# Antibody Fv variants against ribosomal silencing factor RsfS

The starting design is an antibody Fv that lays its heavy-chain loops across exposed strands of ribosomal silencing factor RsfS from Verrucomicrobiota, while its light chain meets a neighbouring helical stretch. All structures and outcomes here are computed, and none has been checked by experiment.

Target sequence: MLAQSCKKVILEKKGISPIILDLRKISSFVDFFVVCTATSEPHLKALAFGLEQKIREEFNLHPLHIEGSPKSHWVIIDYGPVLVHVFMEEERAFYELEKLWGDAPVL

Starting Fv: VH: EVQLVESGAEVKKPGSSVKVSCKASGGSFRMSAISWVRQAPGQGLEWMGRILVLYGKTRYAQKFQGRVTITADESTSTAYMELSSLRSEDTAVYYCARGLGIAEHHGIEYWGQGTTVTVSS VL: QSALTQPASVSGSLGQSVTISCTGTSSDVRFFRLVSWYQQHPGKAPNLMIYDDNRPSGVSNRFSGSKSGNTASLTISGLQAEDEADYYCSSEAKGFLLVFGGGTKLTVL

Predicted structure:
């Protein structure tokens, strides 16, 4: 539910290639990653702000932690069981974060 | 306010293993990227590997692949580095070090005090 | 051969500026967005001075980082005696790997 709502907000704000990785059977730390690509630093900032605003409005939830910045080209929004990763394209390809869990189902 | 406190100095024989602990306080251990870096006497810094605590995933420098194991225990906010099959050239100061965060892991801002490991017969 | 090359030593007089270089030799490394610089005094742990072109809180604005092409630079202006130390660059490599340069000994004359 929360992961799907995050993906919906990303799509509404023109985030690129959003996916949900289901980690429930392979991680003791998190249930879902939501991963997407921003096209610019301002777009990354708008995605992160938009997620924070919409999830607060719909779920009355605040992030436990927000890591990174538009200048680092990678922001992580930690909702506990759901982590949202917003990357610039080069950083998404460079780190290949989703390959670390290549056996996770994509929802 | 982030602090990293390592376990005490070790004297080991060749062929044995050493396990160094690194207790973290302050900041978010969950969002940590913890590296282990060593420095032999009179030598430069040598990165051994890191753990992305949030993900429970490790990466190791090729030189140490197969000999080093890095782990973390979130419940105690403690990271560990174990180096096996010790040789005299493994004599060094071993640092645990925490990056600014997973997304800015390249900025290693917080360093432990260093643990001297001496390998001798 | 190290993937990051630094001069073995540099020197400068009190009040002057010096620049320490760090040159990448591998196309597998995205050093110039992710290059960091560390200062290490004898017997002490390294101290982060610069990551990319950013300065951590508490680091003097006399320290700045820059890059051009395949070379990153640490510039120290207004040299002081306490700046005498070893300086290391580091760079990220693909897959959350990291490498250090060989280090540069700065002598303040």
């Amino acid at each position: 539910m929360l992961a799907q709502s995050c993906k919906k907000v990303i799509l509404e704000k023109k985030g690129i290639s959003p996916i949900i990785l289901d980690l429930r059977k392979i991680s003791s730390f998190v249930d879902f990653f939501v991963v997407c690509t921003a096209t610019s630093e301002p777009h990354l900032k708008a995605l992160a702000f938009g997620l924070e605003q919409k999830i607060r409005e719909e779920f009355n939830l605040h992030p436990l932690h927000i890591e990174g910045s538009p200048k680092s080209h990678w922001v992580i929004i930690d909702y506990g069981p759901v982590l949202v990763h917003v990357f610039m394209e080069e950083e998404r390809a460079f780190y290949e974060l989703e390959k670390l869990w290549g056996d996770a189902p994509v929802l | 306010e982030v602090q990293l406190v390592e376990s005490g100095a070790e004297v080991k024989k060749p062929g044995s293993s050493v396990k160094v602990s690194c207790k973290a306080s302050g900041g978010s251990f969950r969002m940590s990227a913890i590296s282990w870096v060593r420095q032999a006497p009179g030598q430069g810094l040598e990165w051994m590997g890191r753990i992305l605590v949030l993900y429970g995933k490790t990466r190791y420098a090729q030189k140490f692949q197969g000999r080093v194991t890095i782990t973390a225990d979130e419940s105690t906010s403690t990271a560990y580095m174990e180096l096996s099959s010790l040789r005299s050239e493994d004599t060094a100061v071993y640092y645990c070090a925490r990056g600014l965060g997973i997304a800015e892991h390249h900025g290693i801002e917080y360093w432990g005090q260093g643990t001297t490991v001496t390998v001798s017969s | 051969q190290s993937a990051l090359t630094q001069p073995a030593s540099v020197s400068g007089s009190l009040g002057q500026s010096v620049t320490i270089s760090c040159t990448g030799t591998s196309s597998d490394v995205r050093f110039f967005r992710l290059v960091s610089w560390y200062q290490q005094h004898p017997g002490k742990a390294p101290n982060l001075m610069i990551y990319d072109d950013n300065r951590p809180s508490g680091v003097s604005n006399r320290f700045s980082g820059s890059k051009s092409g395949n070379t990153a630079s640490l510039t120290i202006s207004g040299l002081q005696a306490e700046d005498e130390a070893d300086y290391y660059c580091s760079s990220e490599a693909k897959g959350f790997l990291l490498v250090f340069g060989g280090g540069t000994k700065l002598t303040v004359l």

Numbering is sequential along each chain. Antibody residues are marked heavy or light, and unmarked residues belong to RsfS.

Heavy Y55 sits among F33, L83, H85, L97 and W101, and heavy I102 covers W74 and I76. Light F96 lies against W74, Y95 and L100. Around this largely hydrophobic surface, salt bridges join heavy R30 to D78, light R33 to E91 and light K94 to E96. Each variant is built on the best design so far, the incumbent, and compared with it.

## The strand face and the W74 patch

Heavy M31R + light F96G comes out level with the start in the prediction, so neither substitution is kept. Heavy M31 rests on H65 and E67, whereas the arginine, in a shifted pose, takes over the D78 salt bridge and G80 backbone hydrogen bond from heavy R30. The light-chain glycine only grazes Y95, but heavy Y55 picks up W74 and L100, which may offset the missing phenyl ring.

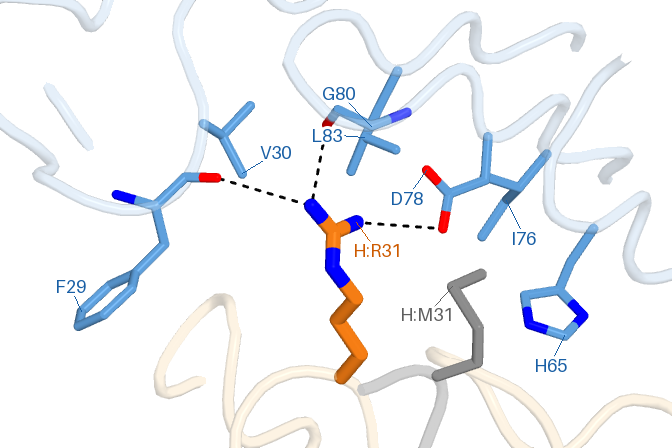
Heavy M31R near H65, D78 and G80, with the old side chain gray, the new one orange and target residues blue. Here and below, any dashes link polar atoms that lie close in one sampled model; the text counts only contacts that most of the models share.

With heavy Y55T + heavy I102L, the design falls behind in the prediction. It adopts a different pose, in which the leucine still covers W74 and I76 but the threonine reaches only L100. Threonine is probably too short to span the surface that tyrosine covers, though this pair cannot show which substitution is responsible.

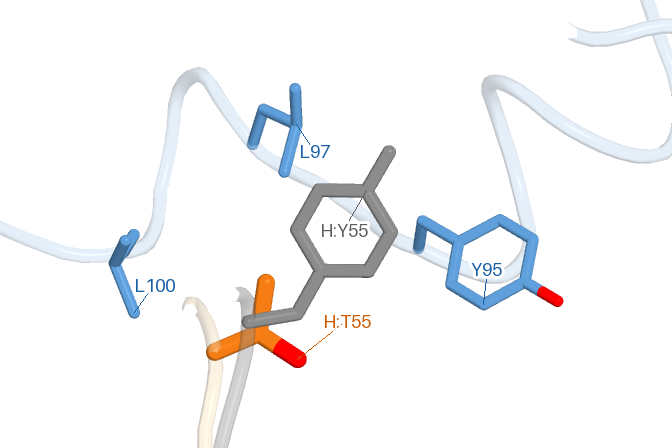
Heavy Y55T with Y95, L97 and L100, the old binder overlaid on the new pose.

Light F96G alone comes out behind. Removing the ring gives up its packing on W74, Y95 and L100, and light K94 loses its salt bridge to E96. New hydrogen bonds elsewhere, including heavy Y55 to H85, evidently do not compensate. The phenylalanine therefore looks useful, and heavy M31R seems to mask its loss in the earlier pair.

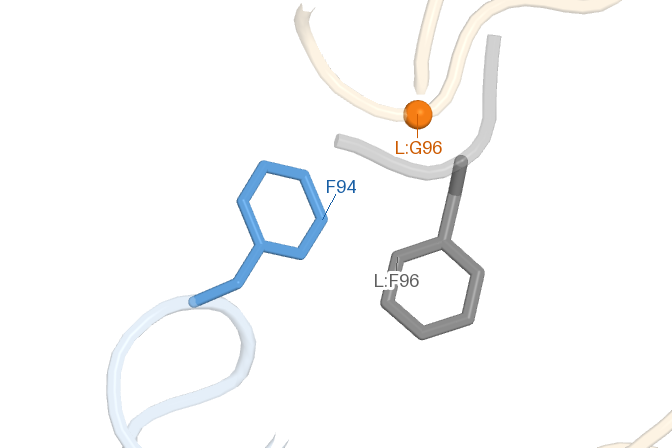
Light F96G beside F94, the old binder overlaid on the new pose.

## CDR-H3 and the periphery

Light P56A moves ahead in the prediction and becomes the incumbent. Neither residue at this CDR-L2 position holds a lasting contact with RsfS, and heavy E104 stops resting on S72. Replacing proline can relax a loop's backbone, but the contacts do not explain the gain.

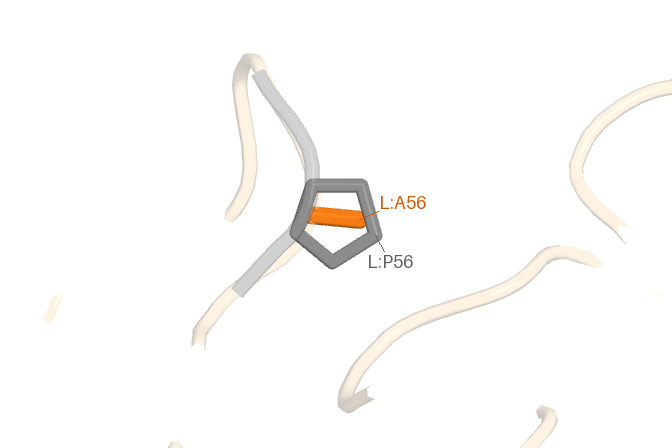
Light P56A, the old binder overlaid on the new pose, with no target residue near enough to draw.

The prediction puts heavy A103Y behind the new incumbent. There, the alanine tucks against E67, W74 and I76 while its backbone hydrogen-bonds to S72. Tyrosine instead bonds to the W74 backbone and leans on W74 and Y95, giving up the rest. A small side chain probably lets CDR-H3 lie closer to the strands.

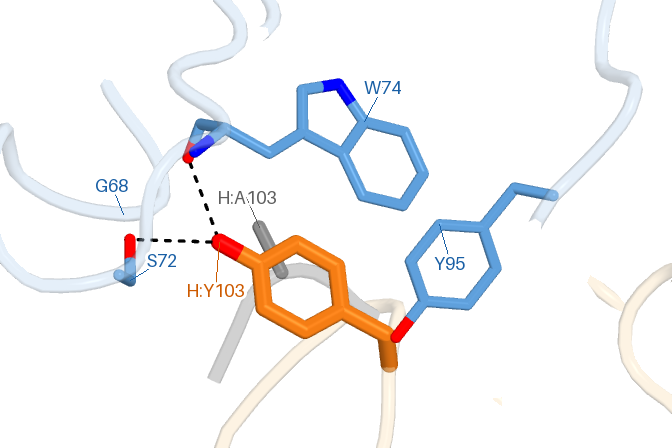
Heavy A103Y among G68, S72, W74 and Y95, the old binder overlaid on the new pose.

Heavy G56M + light A93L comes out ahead, and both substitutions carry forward. The original glycine and alanine only brush F29 and F94 respectively, and their larger replacements find no stable partner. Heavy L54 does gain packing on F33. The benefit may thus be indirect, and it cannot be assigned to either substitution.

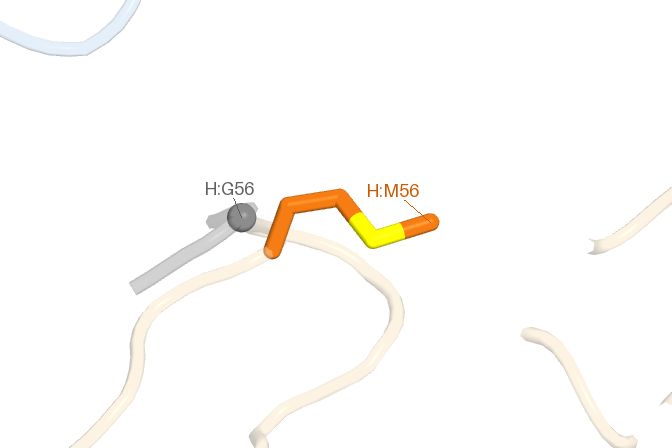
Heavy G56M, the old binder overlaid on the new pose, with no target residue in drawing range.

Light N54D also finishes ahead and joins the incumbent. Like the asparagine, the aspartate has no persistent target contact, but salt bridges appear from light D52 to K71 and from light R30 to E90. Extra negative charge on CDR-L2 plausibly suits the nearby K71. In this incumbent's model, heavy R30 rests on F29 and heavy L52 on W74 and Y95.

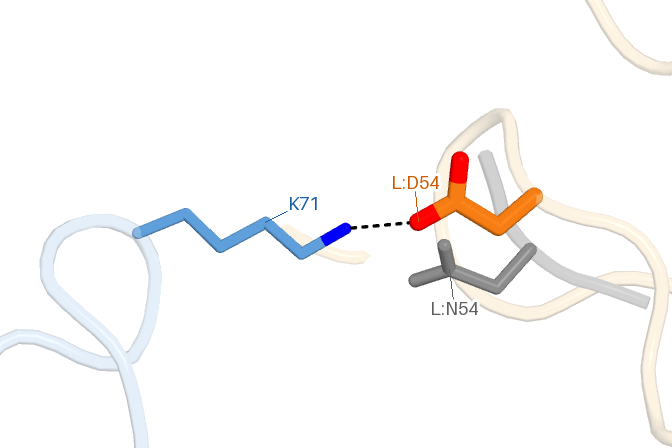
Light N54D with target residue K71.

For light D52G the prediction is a tie, and the aspartate stays. Glycine forfeits the K71 salt bridge, but the pose shifts: heavy R30 leaves F29 to pair with D78, heavy M31 settles on H65 and E67, and heavy L52 lifts off W74 and Y95. One set of contacts seems to be traded for another of similar worth.

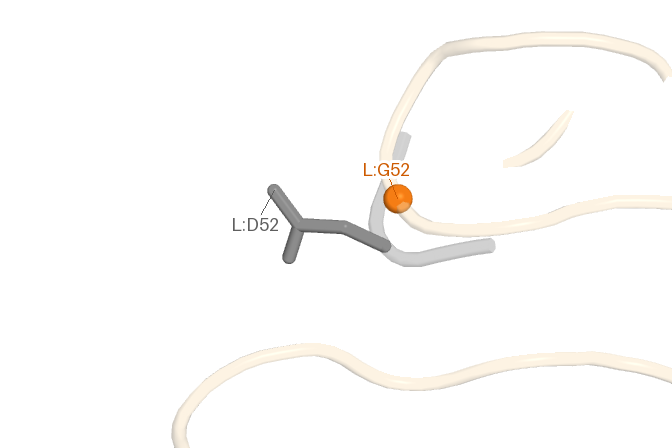
Light D52G, the old binder overlaid on the new pose, with no target residue close enough to show.

Heavy I102L, now by itself, lands behind. Leucine retains the backbone hydrogen bond to E67 and the packing on I76 but loses W74, and heavy E104 loses its hydrogen bond to S69. Since the two side chains are isomers, shape is the likely cause, with isoleucine's branch near the backbone fitting better. This substitution could also account for some or all of the earlier setback alongside heavy Y55T.

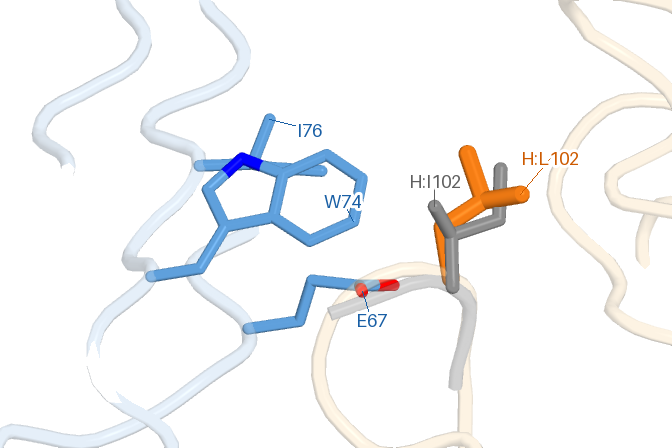
Heavy I102L with E67, W74 and I76.

## Around F29 and the aromatic patch

Heavy L54I + light Y51P comes out even with the incumbent and is not kept. Heavy L54 touches F29 and F33, while the isoleucine meets L83. In the light framework, proline removes the tyrosine's faint contact with S72. The pose shifts much as it does with light D52G, and the exchange of hydrophobic partners appears tolerable.

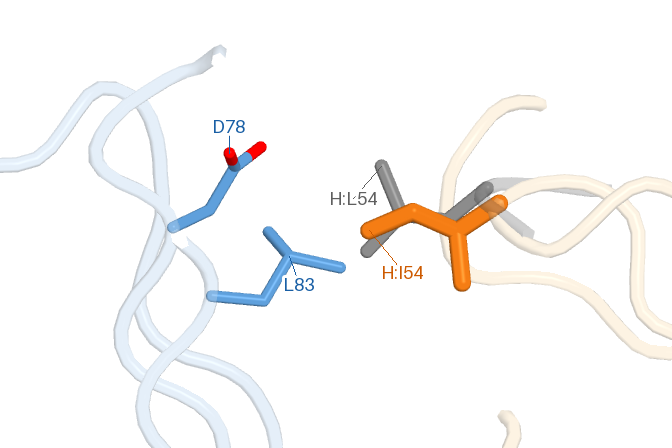
Heavy L54I near D78 and L83, the old binder overlaid on the new pose.

Heavy R30S makes no real difference in the prediction, so arginine remains. In this incumbent the arginine lies against F29 with no bridge to D78, and serine merely skims the same ring. That packing seems to contribute little, although the variant does not test the salt bridge seen in other poses.

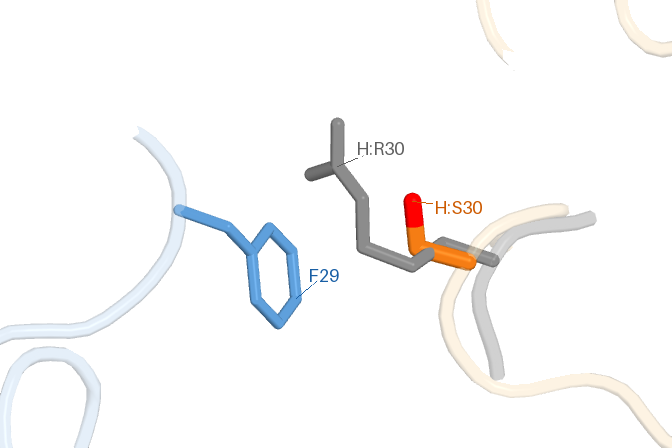
Heavy R30S beside F29.

Heavy L52M + light F96I drops far behind. Here heavy L52 covers W74 and Y95, and light F96 lies along E90, E91 and F94, but neither replacement keeps hold of the target. Heavy Y55 also loses L100, and the return of heavy R30 to D78 does not rescue the design. Losing a broad aromatic ring fits the result for light F96G alone, but the flexible methionine may share the blame.

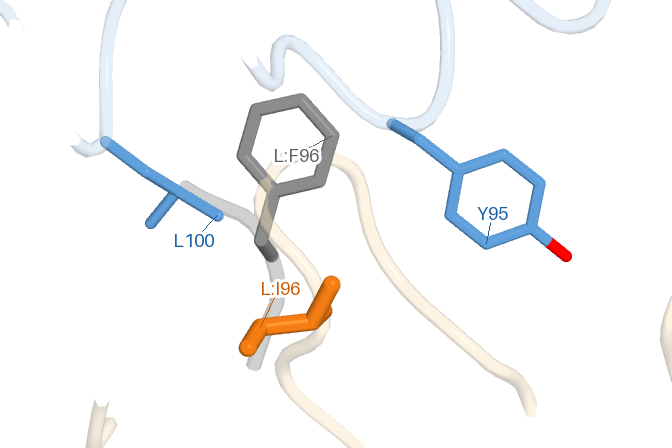
Light F96I with Y95 and L100, the old binder overlaid on the new pose.

## CDR-H3 and CDR-H2 from E67 to W101

Heavy G101S + heavy E104S trails the incumbent in the prediction. Heavy S101 adds a hydrogen bond to E67, which glycine hardly reaches. Heavy S104, however, gives up the glutamate's packing on G68 and hydrogen bond to S69, leaving only a glancing contact with S72, and the pose shifts. The lost reach may outweigh the new bond, or the loop may need glycine's flexibility.

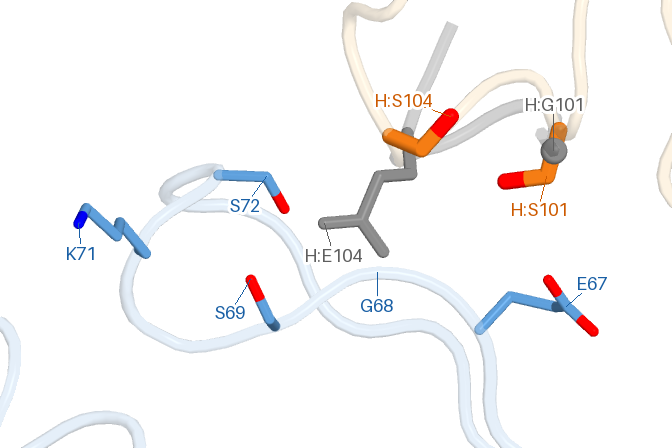
Heavy G101S + heavy E104S with E67, G68, S69, K71 and S72.

The result for heavy Y55L + light R33H is level, leaving the incumbent in place. Leucine loses the tyrosine's contacts with F33, W74 and H85, including the H85 hydrogen bond, but keeps L97 and L100 and adds Y95. Histidine preserves the arginine's bond to the K71 backbone and its packing on H73, without the E91 salt bridge. A sizeable hydrophobic residue may be enough at heavy 55, at least in this pairing.

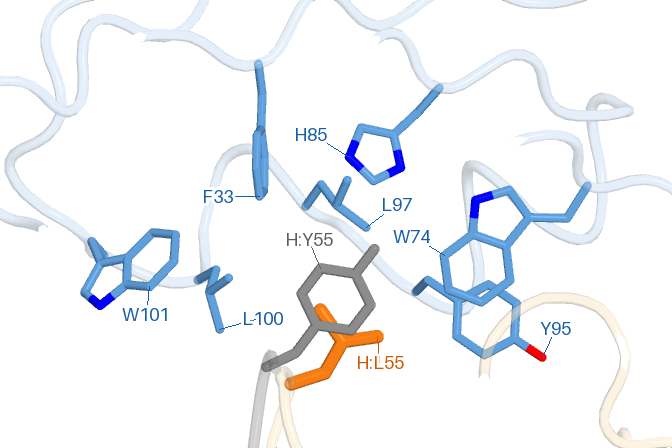
Heavy Y55L among F33, W74, H85, Y95, L97, L100 and W101.

Heavy M56G + heavy G99A comes out ahead and takes over as the incumbent. The restored glycine just brushes F29, and heavy 99 has no sustained target contact before or after. As the pose shifts, heavy R30 leaves F29 for D78 and the G80 backbone, heavy M31 meets H65, and heavy L52 releases W74 and Y95. Similar shifts accompany ties and losses, so they are not a sufficient explanation. Alanine might steady the base of CDR-H3, but neither substitution is tested alone.

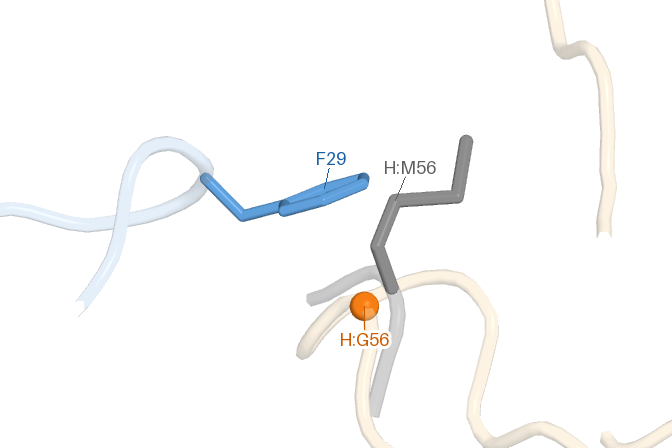
Heavy M56G near F29, the old binder overlaid on the new pose.

Heavy H105S leaves the design far behind in the prediction. Histidine hydrogen-bonds to the S72 backbone while fitting against S72, W74 and Y95, and serine maintains none of this. Heavy E104 also loses its bond to the S69 backbone, and light K94 its bridge to E96. The imidazole probably suits this spot because it offers both a flat face for packing and a polar edge.

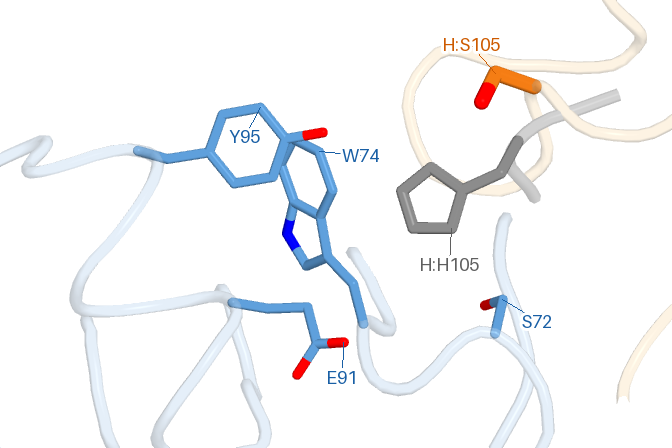
Heavy H105S with S72, W74, E91 and Y95.

## The whole interface

The best design overall carries heavy G99A + light N54D + light P56A + light A93L, with heavy 56 back at glycine. It comes out far ahead of the start in the prediction, and its interface is modelled with confidence.

Final Fv: VH: EVQLVESGAEVKKPGSSVKVSCKASGGSFRMSAISWVRQAPGQGLEWMGRILVLYGKTRYAQKFQGRVTITADESTSTAYMELSSLRSEDTAVYYCARALGIAEHHGIEYWGQGTTVTVSS VL: QSALTQPASVSGSLGQSVTISCTGTSSDVRFFRLVSWYQQHPGKAPNLMIYDDDRASGVSNRFSGSKSGNTASLTISGLQAEDEADYYCSSELKGFLLVFGGGTKLTVL

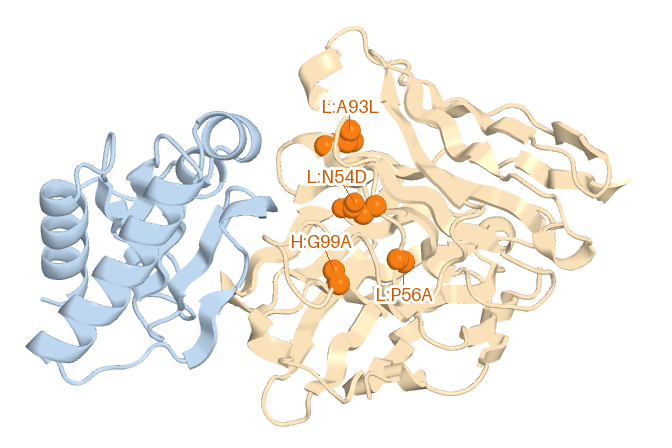
The whole final complex, with RsfS pale blue, the Fv pale orange and side chains that differ from the start as orange spheres.

The retained substitutions all lack steady target contacts, so their predicted benefit is presumably indirect. At the interface itself, the predictions favor a CDR-H3 fitted closely to the stretch from E67 to I76. Single substitutions support a beta-branched isoleucine at heavy 102, a small residue at heavy 103 and a histidine that both packs and hydrogen-bonds at heavy 105. They also support keeping the aromatic ring of light F96, which ends up against W74, Y95, L97 and L100.

Paired substitutions more tentatively favor glutamate at heavy 104, reaching S69, and a large hydrophobic side chain at heavy 55. The rim is more forgiving, since salt bridges to K71 or E91 can disappear in variants that stay level. For predicted binding, avoid trimming heavy H105 or light F96, putting bulk at heavy A103, or moving the branch point of heavy I102.